# Side-chain chemistry at a nanobody interface with HPr

A binder to a helical protein surface has to cover exposed hydrocarbon while finding partners for the charged and polar groups that lie among it. The site considered here, on the phosphocarrier protein HPr from Bacillota, posed this problem with an arginine, a tyrosine and a glutamine beside a stretch of aliphatic side chains. A nanobody (VHH) against it was varied one edit at a time, with each mutant made from, and compared with, the best design so far. All structures and effects on binding were computed rather than measured.

Target sequence: MTQRTVTIKTSLDARQAAYFVQTASKFNSEIQVSVEDKKINAKSIMGTIALNMKEGQTATIFADGADEALAVEELAAVLC

Starting nanobody sequence: QVQLAETGGGLVQPGGARTLSCAASESISSMLFIGWYRQAPGKPRELVAEIFIGDFIRYGDSLKGRFTISRDNAANTVNLQMNNLAPEDTALYYCNAEVAYGRRLLSYWGQGTQVTVSS

Residues were numbered sequentially along each chain, without an antibody numbering scheme. In the starting model, target R15 formed a salt bridge with binder E50 and a hydrogen bond with binder Y37, and lay against binder F33 and F52, close to the like charge of binder R58. Target Y19 met CDR1 and CDR3, target A18 and Q22 met CDR1 and CDR2, and target I45 and I49 lay against CDR2.

## The loops around target Y19

The edit A100->V enlarged a CDR3 alanine that rested against target Y19. Predicted affinity fell, and the mutant could not be placed on the target with confidence. Valine adds two methyl groups close to the backbone, and there may have been too little room for them beside the tyrosine ring.

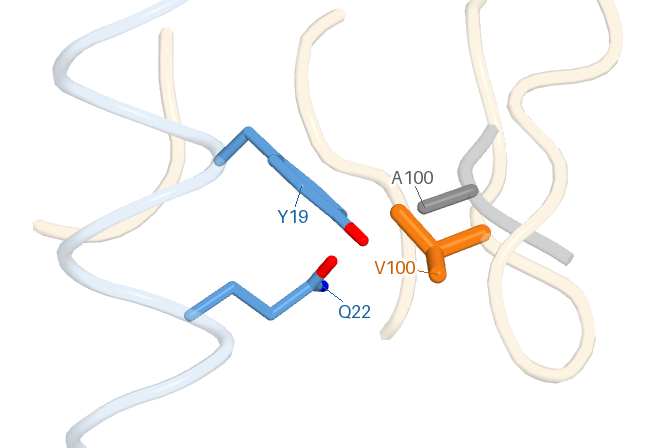
The A100->V edit beside target Y19 and Q22, with the old side chain in gray, the new one in orange and target residues in blue. Dashes in these pictures mark polar contacts in a single prediction; the description keeps to bonds found in a majority of the models.

In CDR1, L32->Y put an aromatic ring in place of a leucine that touched target A18, Y19 and Q22. This mutant was a poorer predicted binder than the starting design. No reliable complex emerged, but a long, rigid phenol plausibly fitted this helical face less well than leucine did.

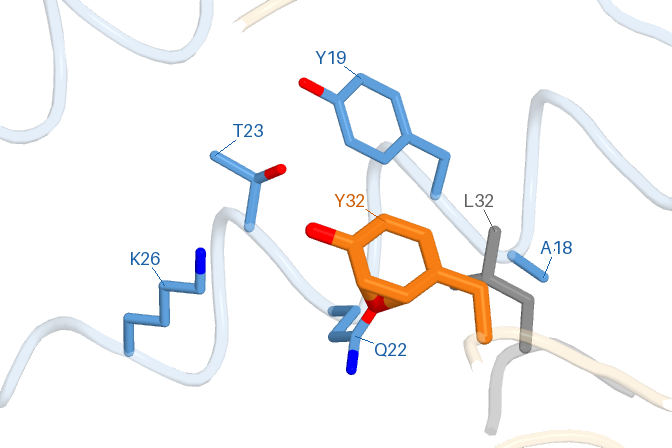
The L32->Y edit with target A18, Y19, Q22, T23 and K26.

Binder R103, in CDR3, only grazed target Y19, E74, A77 and V78, and R103->V exchanged it for a short, uncharged side chain. The result was a predicted loss, with no dependable binding geometry. The arginine may have contributed more than its light contacts implied, perhaps through attraction to target E74.

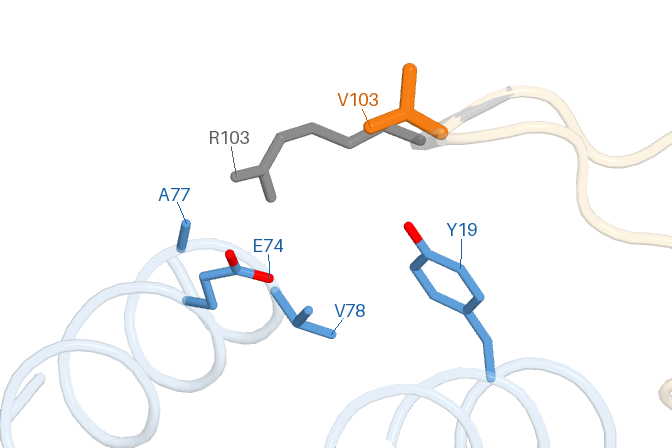
The R103->V edit with target Y19, E74, A77 and V78.

R103->K replaced the same lightly touching arginine with another cation. By the model, this mutant was less likely to bind, and its placement was uncertain. Positive charge alone therefore seemed insufficient, and the reach or hydrogen-bonding geometry of the guanidinium group may have mattered. The starting sequence remained the best design so far.

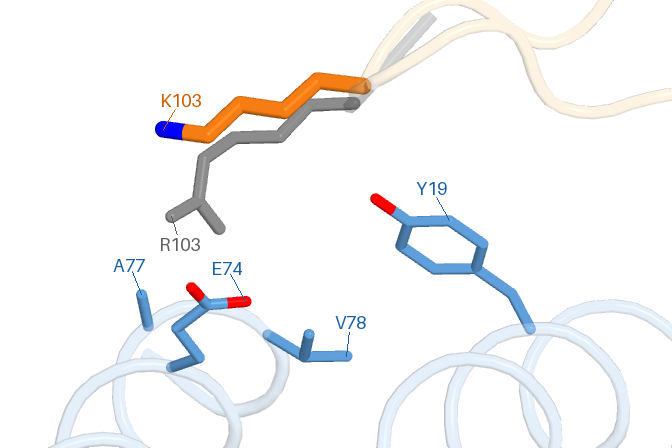
The R103->K edit with target Y19, E74, A77 and V78.

## Hydrophobic contacts of CDR2 and CDR3

F56->Y added a hydroxyl to the CDR2 ring that lay on target I45 and I49. Predicted affinity rose, and the edit was carried forward. The tyrosine kept those contacts and also reached target M46. No hydrogen bond was seen for the hydroxyl, so fuller coverage of the hydrophobic patch was the likelier explanation.

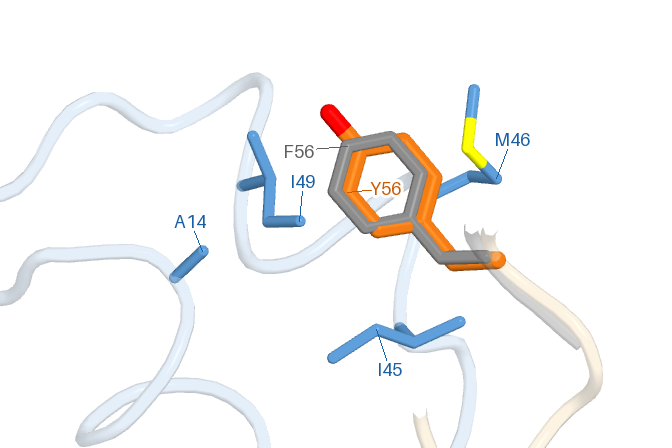
The F56->Y edit with target A14, I45, M46 and I49.

Binder F52 sat against target A14 and R15, and F52->I replaced its ring with a β-branched aliphatic group. The predicted effect was strongly negative, and the model settled on no trustworthy complex. Either the loss of the flat ring beside the arginine or the branching next to the backbone could have been responsible, and this mutant alone could not distinguish them.

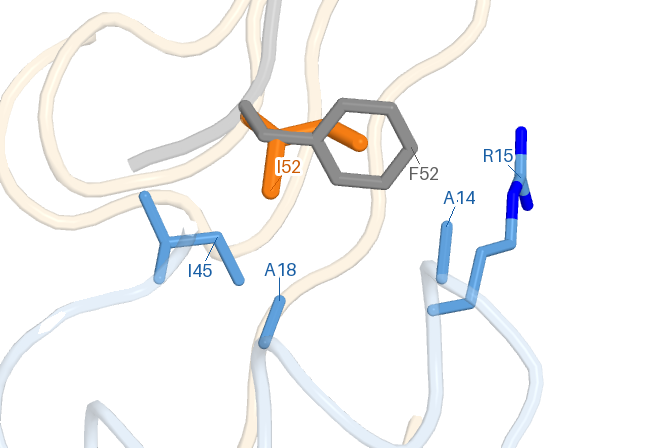
The F52->I edit with target A14, R15, A18 and I45.

In CDR3, L105->I moved the branch point of a side chain that leaned on target Y19. The mutant was a better predicted binder and became the best design so far, now carrying Y56 and I105. Isoleucine still touched Y19, while elsewhere binder E98 gained a salt bridge to target R15. Because β-branched residues favor extended backbones, the benefit may have come from the way the loop was held.

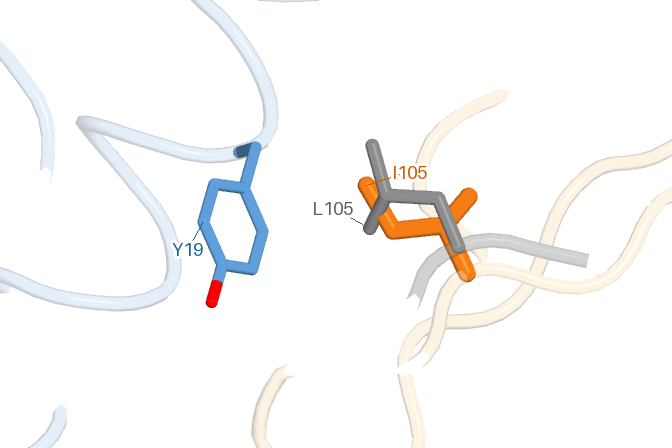
The L105->I edit with target Y19.

I53->P introduced a cyclic residue where a CDR2 isoleucine had covered target A18 and Q22. A predicted loss followed, and isoleucine was retained. The proline left those residues and merely brushed target I45. New contacts from binder F52 to target A18 and from binder R58 to target A14 apparently did not make up for the lost packing or the constraint on the backbone.

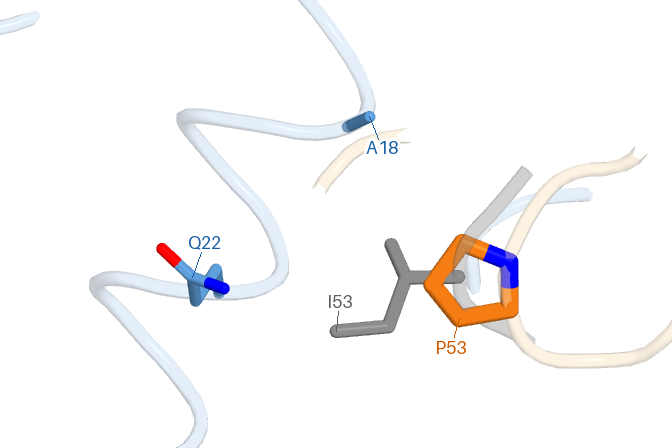
The I53->P edit with target A18 and Q22.

## Small residues in CDR3

A100->S added a hydroxyl to the binder alanine next to target Y19. The model rated the mutant less likely to bind, although the serine stayed against Y19 and formed a hydrogen bond with target Q22. That bond may not have repaid the cost of taking the hydroxyl out of water. Together with the valine mutant, this suggested a position suited to something both small and nonpolar.

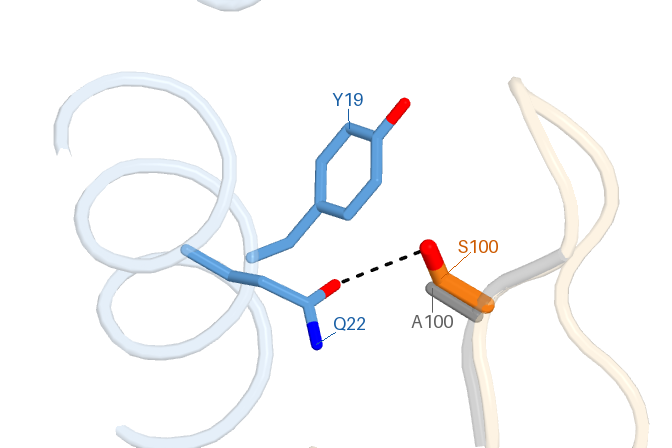
The A100->S edit with target Y19 and Q22.

Binder G102 hydrogen-bonded to target Y19 through its backbone, and G102->M gave it a long side chain. Predicted affinity dropped, so the glycine stayed. The hydrogen bond disappeared and the methionine found no lasting contact, although binder R103 gained a salt bridge with target E74. Glycine probably allowed a loop conformation that presented the backbone to Y19.

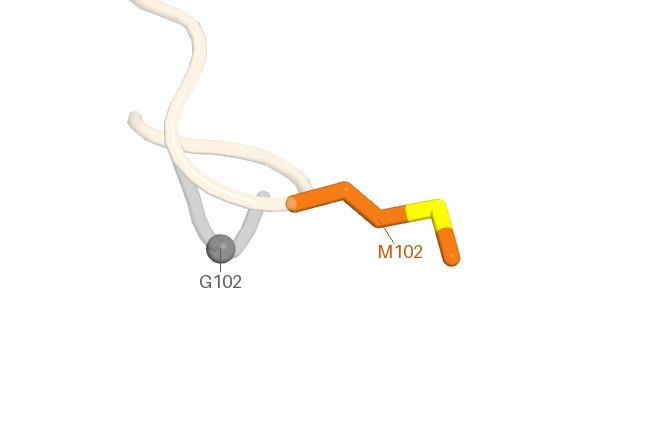
The G102->M edit, with no target residue near enough to be drawn.

## The flanks at target I45 and E74

Y56->M substituted a flexible thioether for the binder ring covering target I45, M46 and I49. This was a far poorer predicted binder, for which no convincing complex was obtained. Since both phenylalanine and tyrosine had been accommodated here, the patch appeared to favor a broad, rigid aromatic face over hydrophobicity alone.

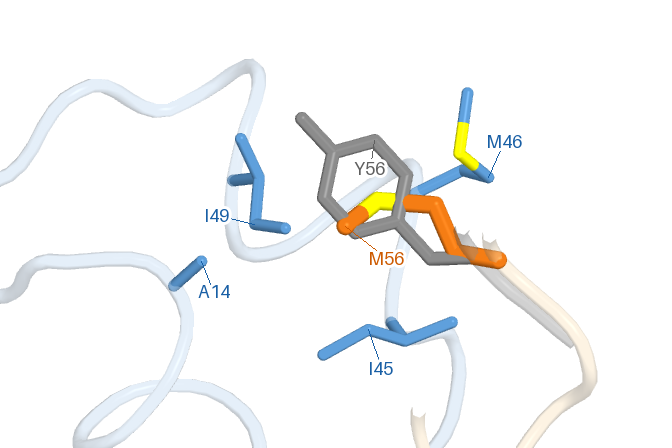
The Y56->M edit with target A14, I45, M46 and I49.

R103->E reversed the charge of the CDR3 arginine, which in the best design so far made only glancing contact with target Y19. The predicted loss was large, and the binding geometry was left unresolved. Repulsion from target E74 would explain why glutamate cost more than valine or lysine had, although those edits were made in an earlier background.

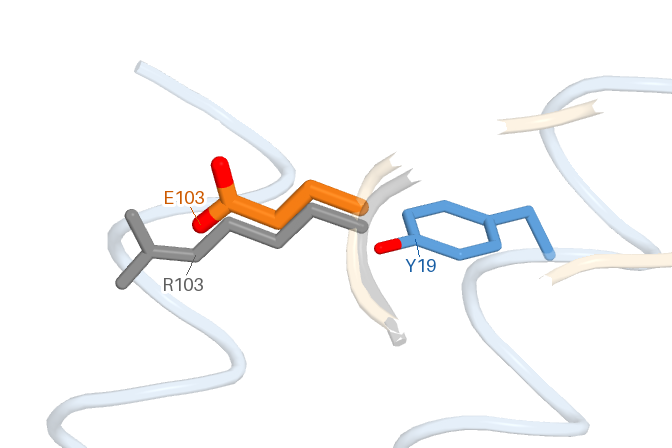
The R103->E edit with target Y19.

In CDR2, G54->Q placed an amide side chain on a glycine that scarcely reached target I45. Predicted affinity rose sharply, and Q54 joined Y56 and I105 in the best design so far. The glutamine hydrogen-bonded to the backbone of target K43 and I45 and also lay against I45. Binder I53 traded its contact with target Q22 for one with I45, and binder R58 came to rest on target A14. The amide probably satisfied backbone groups that the binder had previously left unpaired.

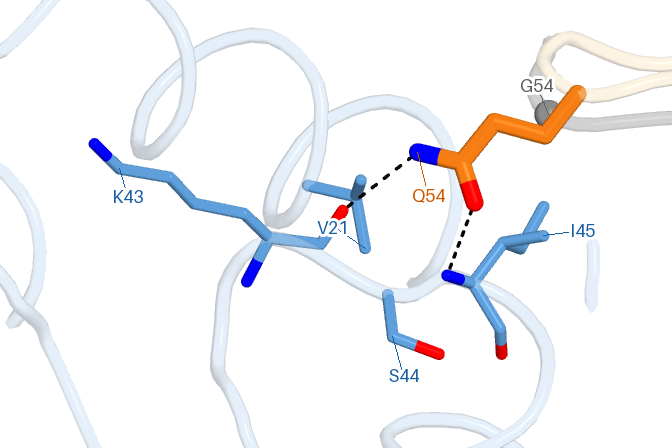
The G54->Q edit with target V21, K43, S44 and I45.

Q54->M exchanged that glutamine, with its bonds to the backbone of target K43 and I45, for a nonpolar residue of similar length. By the model, the mutant was much less likely to bind. Methionine nestled against target V21, K43, S44 and I45, and binder I53 regained target Q22, but the hydrogen bonds were gone. The comparison suggested that the value of glutamine lay chiefly in its amide, since filling the space did not reproduce it.

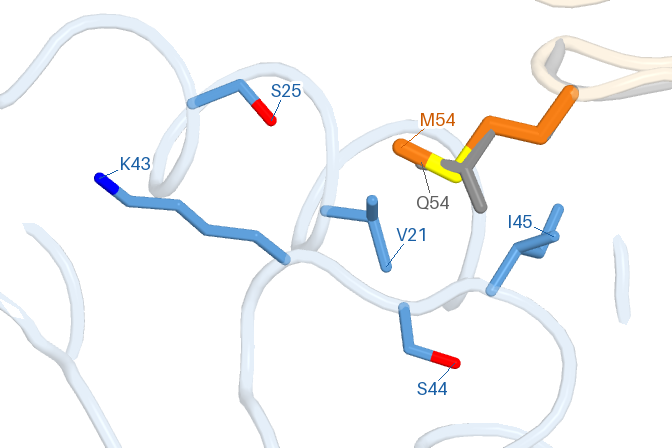
The Q54->M edit with target V21, S25, K43, S44 and I45.

## The helix bearing target R15 and Y19

E50->L removed the binder carboxylate that formed a salt bridge with target R15. Predicted affinity was essentially unchanged, and the edit was not adopted. Leucine made no persistent contact with the target, binder Y37 lost its hydrogen bond to R15, and binder R58 left target A14. The salt bridge may have been worth little more than its desolvation cost, particularly with binder E98 still paired to the arginine.

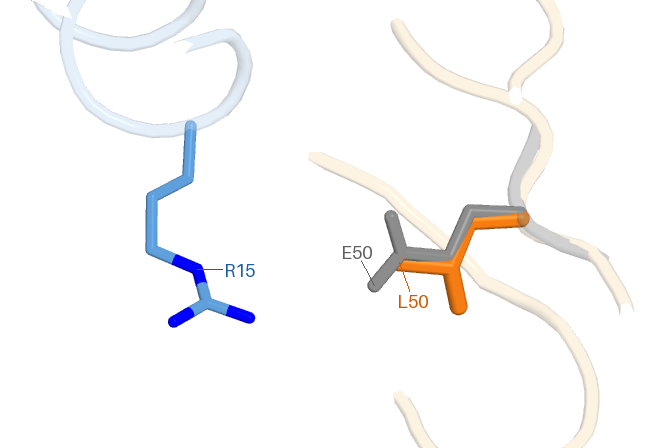
The E50->L edit with target R15.

F52->L put leucine in place of the binder ring, which by then touched target A14, R15 and A18. The predicted effect was neutral, and phenylalanine was kept. Leucine held on to A14 and R15 but not A18, and the salt bridge from binder E98 to R15 was lost. Aromaticity thus seemed dispensable, which pointed to β-branching as the difficulty with isoleucine, although the two mutants had different backgrounds.

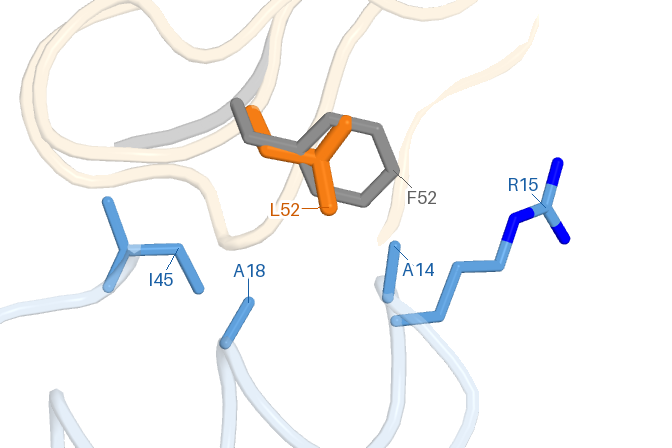
The F52->L edit with target A14, R15, A18 and I45.

I105->T made the binder residue resting on target Y19 smaller and more polar. The mutant was about as likely to bind, by the model, and did not displace the best design so far. Threonine preserved the Y19 contact, while binder E98 again lost its salt bridge to target R15. The earlier predicted gain at position 105 may therefore have owed more to β-branching, which threonine shares with isoleucine, than to that salt bridge.

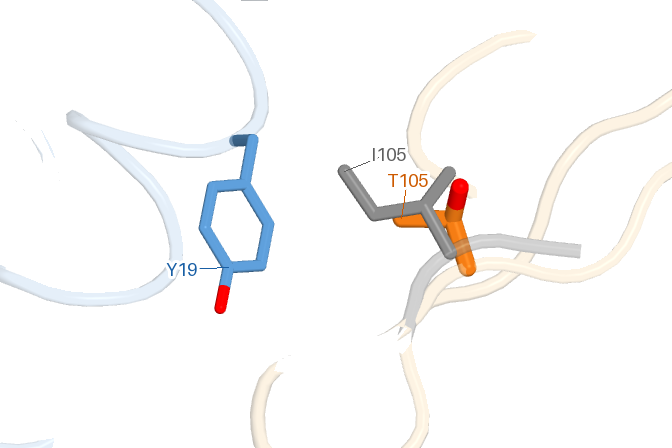
The I105->T edit with target Y19.

## The interface as a whole

The best design overall carried F56->Y/L105->I/G54->Q. It was a far better predicted binder than the starting nanobody, and its interface was modelled with confidence.

Final nanobody sequence: QVQLAETGGGLVQPGGARTLSCAASESISSMLFIGWYRQAPGKPRELVAEIFIQDYIRYGDSLKGRFTISRDNAANTVNLQMNNLAPEDTALYYCNAEVAYGRRILSYWGQGTQVTVSS

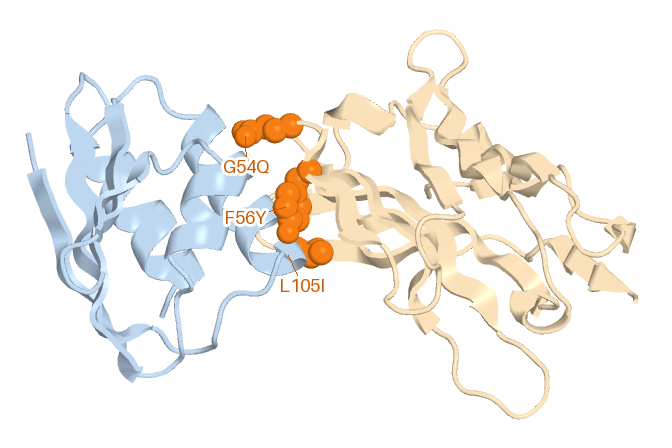
The whole final complex, with the target in pale blue, the binder in pale orange and the side chains that differ from the start as orange spheres.

Around target I45, the predictions favored a CDR2 that combined polar and nonpolar recognition. This meant glutamine at binder position 54 to bond with the backbone of target K43 and I45, and an aromatic ring at 56, preferably tyrosine, over target I45, M46 and I49. Isoleucine was preferred to proline at 53, and either phenylalanine or leucine served at 52 against target A14 and R15.

Around target Y19, they favored compact binder residues: leucine at 32, alanine at 100, glycine at 102 and a β-branched side chain at 105. Arginine at 103, which paired with target E74 in the final model, was preferred to every replacement tried, whereas individual salt bridges to target R15 could be lost at little predicted cost. The choices most strongly disfavored by the predictions were methionine at 54 or 56, isoleucine at 52 and a negative charge at 103.